# Side-chain swaps in a nanobody against a GIY-YIG domain protein

The target was a GIY-YIG domain-containing protein from Archaeoglobales.

Target sequence: MVKGRSYILVLKLDRESIVEVGALGKIVFKPGYYLYVGSAKVGVSRICRHFRREKKLKWHIDYLSVVAEPLHAYLFHREECDVAAMLAERFECIPRFGCSDCLCRSHLFYSAKLPTFHAPILRPEDCR

Starting nanobody, numbered sequentially along the chain: EVQLVESGGGLVQAGGSLRLSCVASGITYDIYFMAWYRQPPGNERDWVATIINGRTYYADSVKGRFTVSRDNAKNTLYLQMNSLEPEDTATYYCWDFNNSIWGQGTLVTVSS

Predicted structure:
Amino acid sequence: MVKGRSYILVLKLDRESIVEVGALGKIVFKPGYYLYVGSAKVGVSRICRHFRREKKLKWHIDYLSVVAEPLHAYLFHREECDVAAMLAERFECIPRFGCSDCLCRSHLFYSAKLPTFHAPILRPEDCR
Amino acid sequence: EVQLVESGGGLVQAGGSLRLSCVASGITYDIYFMAWYRQPPGNERDWVATIINGRTYYADSVKGRFTVSRDNAKNTLYLQMNSLEPEDTATYYCWDFNNSIWGQGTLVTVSS
């Protein structure tokens, strides 16, 4: 079985923001850093899309990225839900965000401090 | 179709140097994101270094000692390892993110 490709997208939110996130409704996001876990089935291009300012709002994360700045992403050779479980041990989550297709509590997490991970990193300048 | 083959591993004394190679085959010039990982005996694979679009990134434990580079004409990724320490002992793997493939690994043993 081919192991999944996944990533953690790190976003910075400078100011408290109220964001309507599709069917989840309005969510109040406190300032700080957000950690979004996604699947990279089609490789780097999927992740690079998050760094573009001009994009259609398709996924829960797209709504958040209107107000929060995507900083960089960490890459993993693990399944998406395994990475989410790892984050859940260290970070507070935003319940039910981005996880309608799985048993995970959330794929979006919060940190007051800029988190780092021991993993390959993808920065906006790498996407050209 | 796509294969990665690591080579250059061996036994080296602490303080020594070694150069690893990862030859890619079956790739059509689309190897933008490659990394070196290592697996110490009895442990999981651990990220070492990354090259993407000519930019390089290193784990803190190898910064200043290891250098990753790529020769596009030969489709080969290199890892130059200097000032080797016994804790660098591991099987070293190259990884291509876009095709989600690994090489079979090359063993590096650093003796004290």

All structures and binding effects described here were computed, not measured.

## 1. F97R

The F97R variant ranked far worse than the starting design. In CDR3, Phe97 had rested against the target's Arg5, Ala40, Gly43, Val44 and Leu75. The variant had no reliable pose, but a positive charge plausibly suited this largely nonpolar patch beside Arg5 poorly.

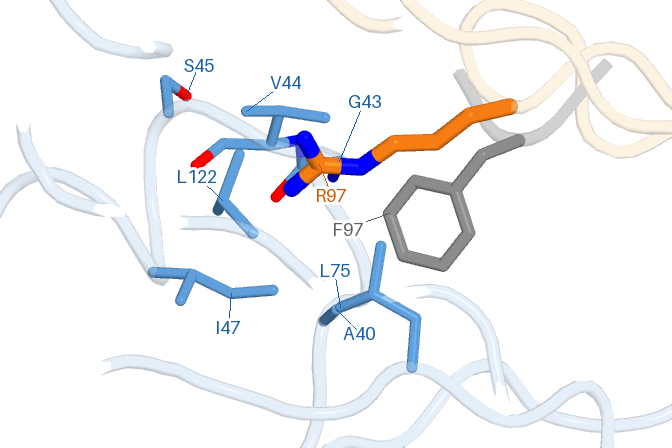
F97R overlaid on the earlier pose near target Ala40, Val44 and Leu75, with the old side chain gray, the new one orange and target residues blue. Each close-up shows one of several predicted models, with close polar atoms joined by dashes; the description keeps to bonds found in a majority of the models.

## 2. N53Q

N53Q left the ranking essentially unchanged. Asn53 in CDR2 had hydrogen-bonded to the backbone of target Asp126, whereas the longer glutamine only grazed Asp126 and Arg128. That bond appeared dispensable, and the parent sequence was kept.

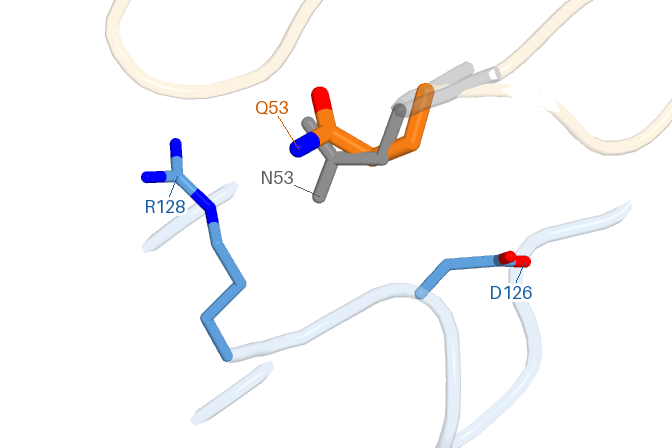
N53Q beside target Asp126 and Arg128.

## 3. R55H/Y57Q

With R55H/Y57Q, the nanobody was a better predicted binder, and this variant became the parent sequence. In CDR2, His55 replaced the arginine's salt bridge to target Asp126 with a hydrogen bond. Gln57 gave up the tyrosine's contacts with target Arg123 and Asp126 but bonded to the Ile121 backbone. An amide suits exposed backbone, although this comparison could not separate the two swaps.

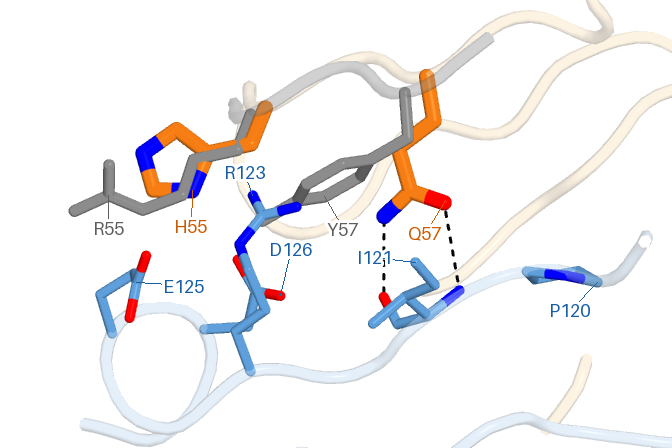
R55H/Y57Q near target Ile121, Arg123 and Asp126.

## 4. Q57Y/N98L

Q57Y/N98L ranked worse than the parent sequence and was dropped. Tyr57 regained its hydrogen bond to target Asp126 at the expense of the one to Ile121. In CDR3, Leu98 touched target Val44 but could not hydrogen-bond to its backbone as asparagine had. Either lost bond may have mattered.

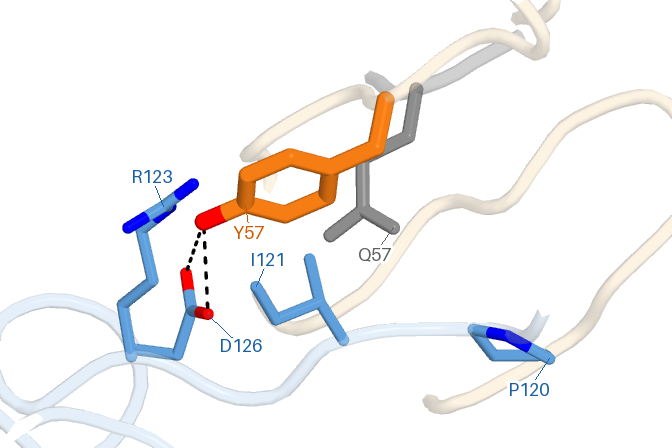
Q57Y near target Ile121, Arg123 and Asp126.

## 5. T50D/I52V

A far poorer predicted binder came from the CDR2 pair T50D/I52V, which was discarded. Asp50 still lay against target Pro120, now placing a charge on a nonpolar ring, probably at a cost in desolvation. The shorter Val52 kept contact with target Asp126 but lost Leu122. The binder's Phe97 also lost its backbone bond to target Arg5.

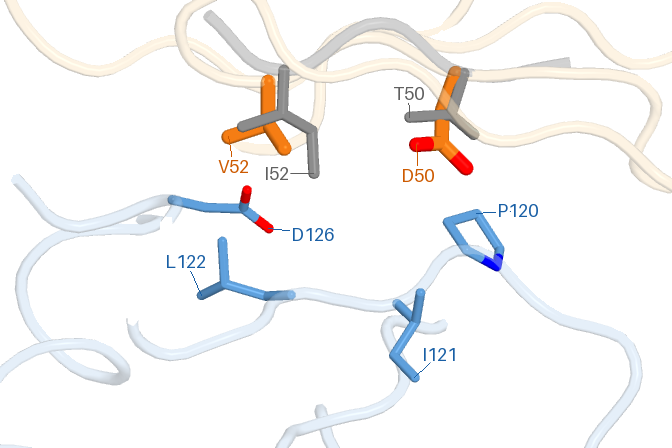
T50D/I52V near target Pro120, Leu122 and Asp126.

## 6. F97A

The F97A variant ranked about level with the parent sequence, so Phe97 stayed. Alanine shed all of the ring's packing, including that on target Val44, Ile47 and Leu75, yet preserved the backbone hydrogen bond to Arg5. Framework Tyr37 gained a bond to target His77, which may have compensated. The ring seemed less necessary than its many contacts implied.

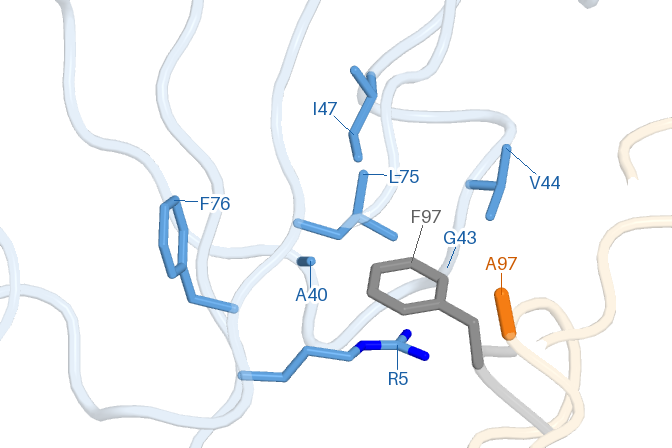
F97A near target Arg5, Val44, Ile47 and Leu75.

## 7. Q57Y/N98W

Q57Y/N98W ranked far worse and was set aside. The swaps removed the amides that had bonded to the backbones of target Ile121 and Val44, and no dependable pose emerged. Since Q57Y had accompanied a smaller decline in variant 4, the bulky Trp98 was a plausible source of the extra penalty.

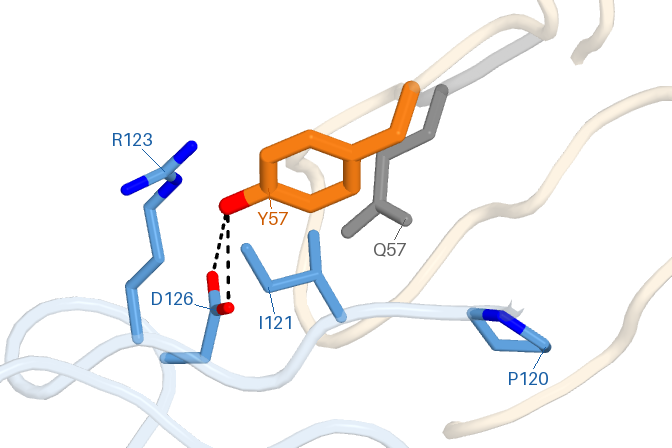
Q57Y near target Pro120, Ile121, Arg123 and Asp126.

## 8. I52H/S100Y

Combining I52H/S100Y gave a much poorer predicted binder, and neither swap was kept. His52 bonded to the backbone of target Asp126 but lost the isoleucine's nonpolar contact with Leu122. In CDR3, Tyr100 extended beyond the serine's contact with target Arg5 to Gly4 and Lys3, bonding to the Lys3 backbone. The new bonds may not have repaid the lost packing or added bulk.

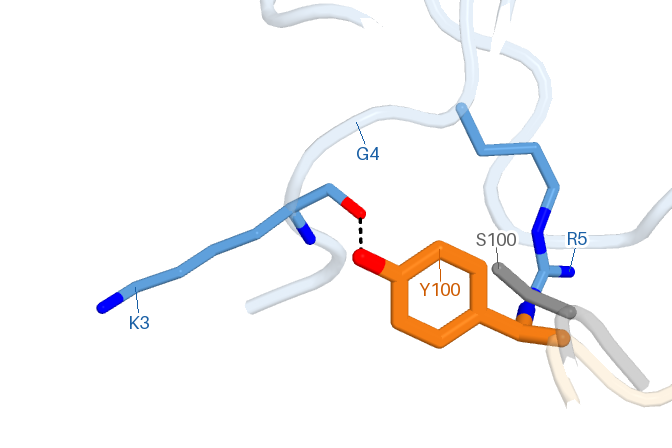
S100Y beside target Lys3, Gly4 and Arg5.

## 9. H55R

H55R ranked better and was carried forward. Where histidine had only hydrogen-bonded to target Asp126, arginine formed a salt bridge, bonded to the Ile121 backbone and lay along Arg123. These gains apparently outweighed the nearby like charge. The new parent sequence differed from the start only by Y57Q, pointing to that swap as the useful part of variant 3.

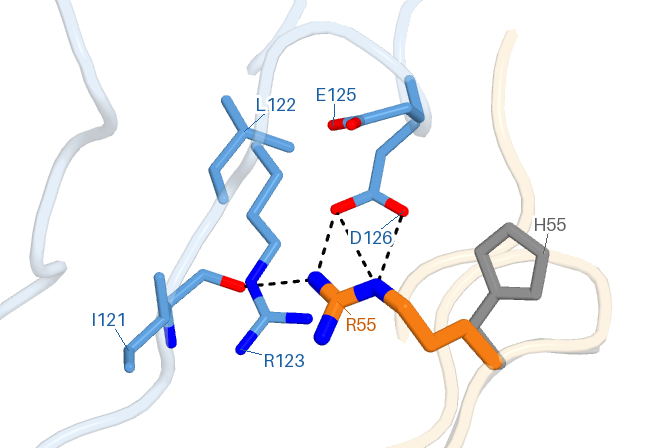
H55R near target Ile121, Arg123 and Asp126.

## 10. I31E/F33D

The CDR1 variant I31E/F33D was a far poorer predicted binder and went no further. Ile31 had only brushed the target, and Glu31 made no lasting contact. Phe33 had covered target Val44, Leu75, Pro120 and Leu122, whereas Asp33 scarcely reached Val44. Losing that hydrophobic cover was the likelier cause.

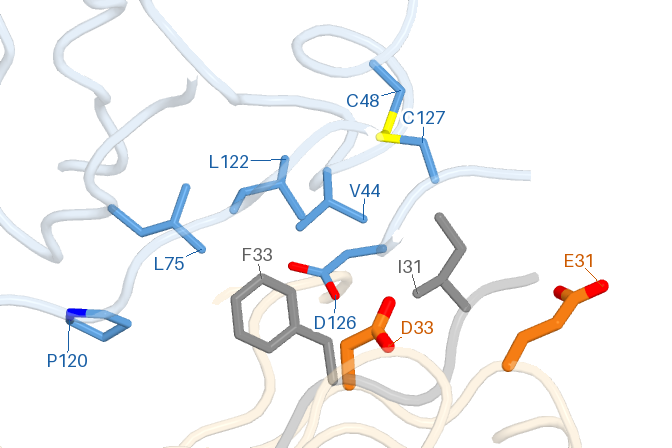
I31E/F33D near target Val44, Leu75, Pro120 and Leu122.

## 11. I52L/R55Y

After I52L/R55Y, the design ranked far worse, leaving the parent sequence in place. Leu52, though still hydrophobic, lost contact with target Leu122, as valine and histidine had. Tyr55 leaned on target Arg123 but offered neither the Asp126 salt bridge nor the Ile121 bond. Framework Asp46 also lost its hydrogen bond to target His118.

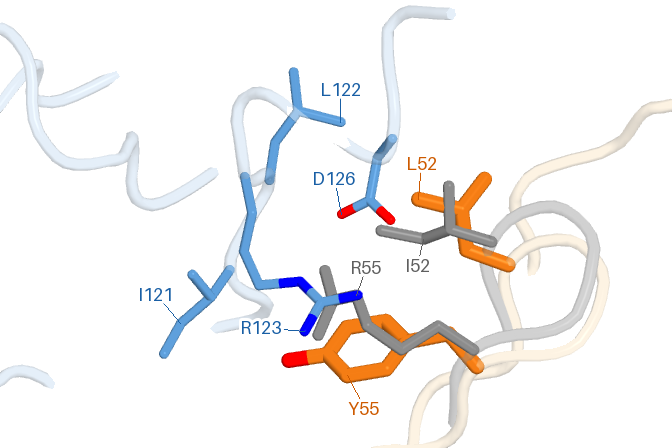
I52L/R55Y near target Ile121, Leu122, Arg123 and Asp126.

## 12. I31D/S100N

I31D/S100N produced a better predicted binder and became the parent sequence. Asp31 turned a marginal CDR1 position into a salt bridge with target Arg128. Asn100 traded the serine's hydrogen bond to target Arg5 for one to the Lys3 backbone, while still touching Arg5. Either polar contact could have helped.

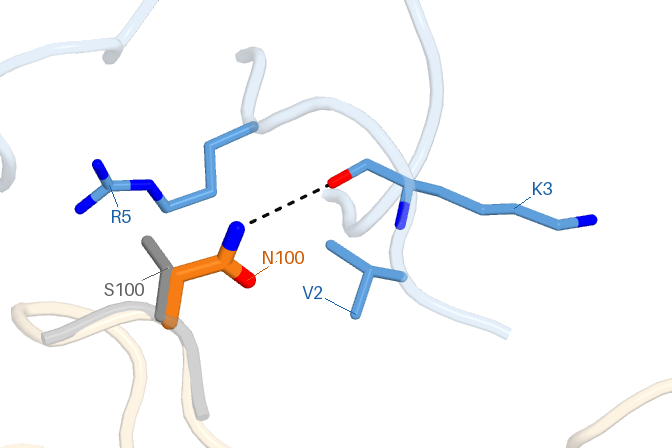
S100N beside target Val2, Lys3 and Arg5.

## 13. D30S/F97Y

The D30S/F97Y pair ranked worse and was not retained. Asp30 in CDR1 had grazed target Arg128, while Ser30 made no steady contact. Tyr97 preserved the ring's packing and added a bond to the backbone of target Ser6, but the binder's Gln57 lost one to target Ala119. The contacts did not clearly explain the decline.

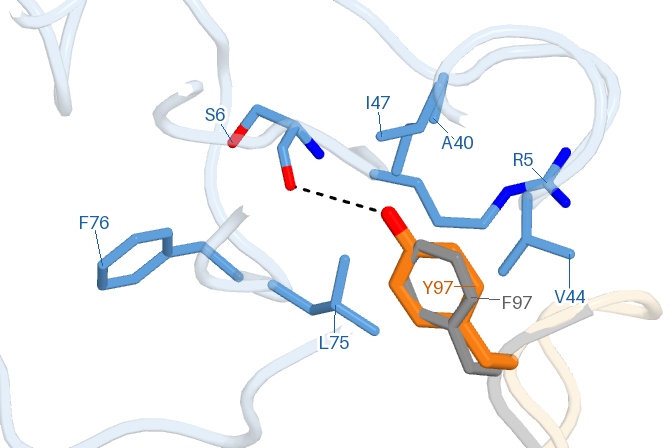
F97Y near target Arg5, Ser6, Val44 and Leu75.

## 14. T50L/N98L

T50L/N98L was a poorer predicted binder, so the parent sequence stood. Leu50 lay on target Pro120 as threonine had. Leu98 still touched target Val44 but lost the hydrogen bonds to both Val44 and Arg5. Framework Trp47 also lost its backbone bond to target His118. Greater hydrophobicity seemed a poor exchange for these bonds.

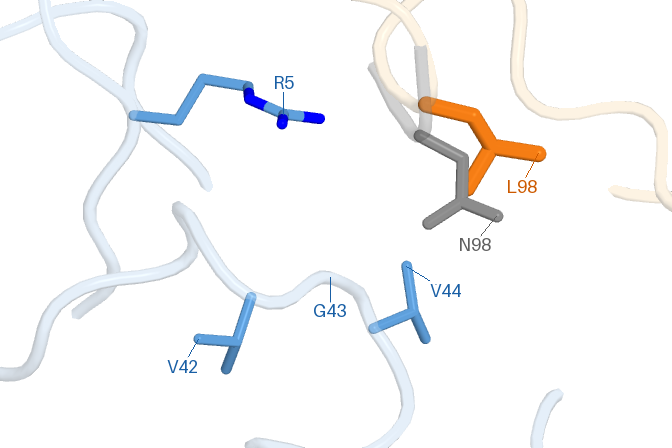
N98L near target Arg5, Gly43 and Val44.

## 15. F33Y/Q57N

F33Y/Q57N made no appreciable difference to the ranking and was not adopted. Tyr33 matched the phenylalanine's packing on target Val44 and Leu122. The shorter Asn57 lost the glutamine's bonds to the backbones of target Ala119 and Ile121. Either those bonds were not essential or Tyr33 offset their loss.

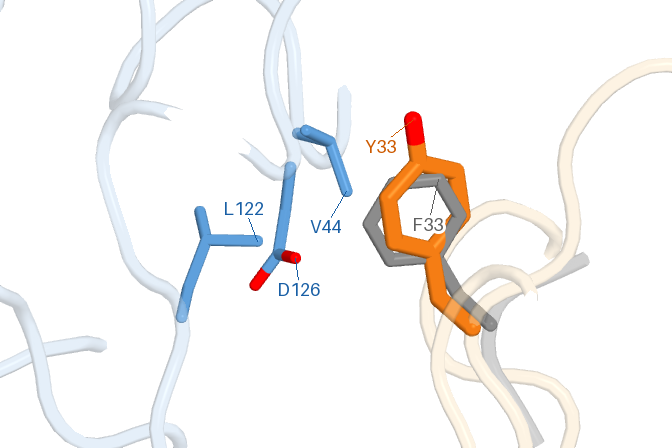
F33Y near target Val44, Leu122 and Asp126.

## 16. D31K/N100G

With D31K/N100G, the variant ranked better and replaced the parent sequence. Lys31 exchanged the salt bridge with target Arg128 for a hydrogen bond to that residue's backbone. Gly100 gave up the bond to target Lys3 and hardly met Arg5, while Trp95 in CDR3 gained contact with target Phe76. Glycine may have let the loop settle differently, but the contacts alone did not account for the gain.

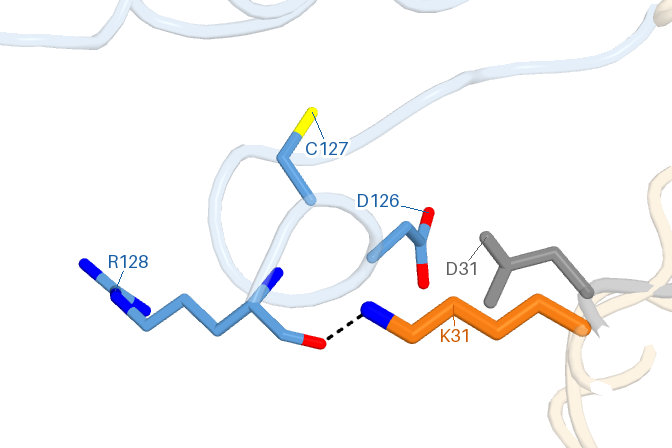
D31K beside target Asp126, Cys127 and Arg128.

## 17. G54D/F97V

G54D/F97V ranked worse and was rejected. Position 54 in CDR2 stayed clear of the target with either residue. Val97 kept only the contact with target Leu75 and, unlike alanine, lost the backbone bond to Arg5. The binder's Lys31 and Asp46 lost hydrogen bonds too. Either swap might have disturbed a loop's shape.

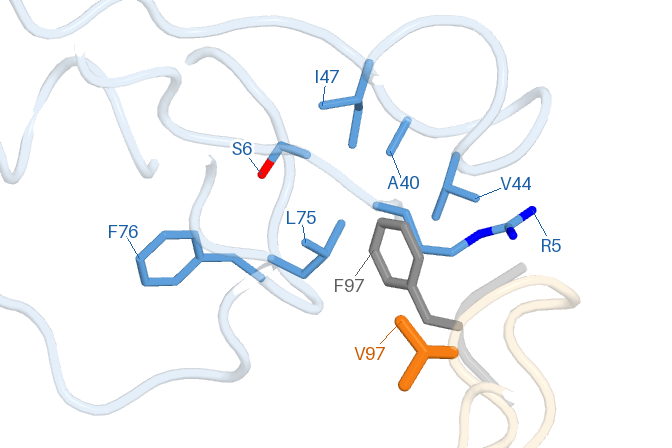
F97V near target Arg5, Val44, Ile47 and Leu75.

## What the predictions favor

The best design was variant 16, which carried I31K/Y57Q/S100G relative to the start. It was a far better predicted binder than the starting nanobody, with a confidently modelled interface.

Final sequence: EVQLVESGGGLVQAGGSLRLSCVASGITYDKYFMAWYRQPPGNERDWVATIINGRTQYADSVKGRFTVSRDNAKNTLYLQMNSLEPEDTATYYCWDFNNGIWGQGTLVTVSS

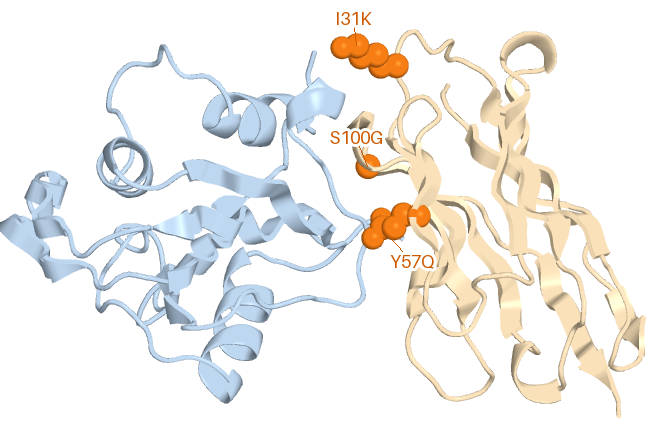
The final complex, with the target pale blue, the binder pale orange and side chains that differ from the start shown as orange spheres.

The predictions favored nonpolar cover for target Val44, Pro120 and Leu122: an aromatic ring at binder position 33, threonine at 50 and isoleucine at 52. Beside these, Arg55 paired with target Asp126, and Gln57 bonded to the Ala119 and Ile121 backbone. Framework Tyr37, Glu44, Asp46, Trp47 and Trp102, none of them varied, engaged target His77, Arg78 and the stretch from His118 to Pro120.

In CDR3, the favored designs held target Arg5 through the backbone of positions 97 and 98, with Asn98 also bonding to target Val44. Phenylalanine or alanine served at 97, and a small residue at 100. Position 31 accommodated either aspartate or lysine reaching target Arg128.

The clearest thing to avoid was arginine at binder position 97. Aspartate at 33 or 50, replacements for Ile52, leucine or tryptophan at 98, and tyrosine at 55 or 100 also appeared in poorer predicted binders, though always alongside another swap.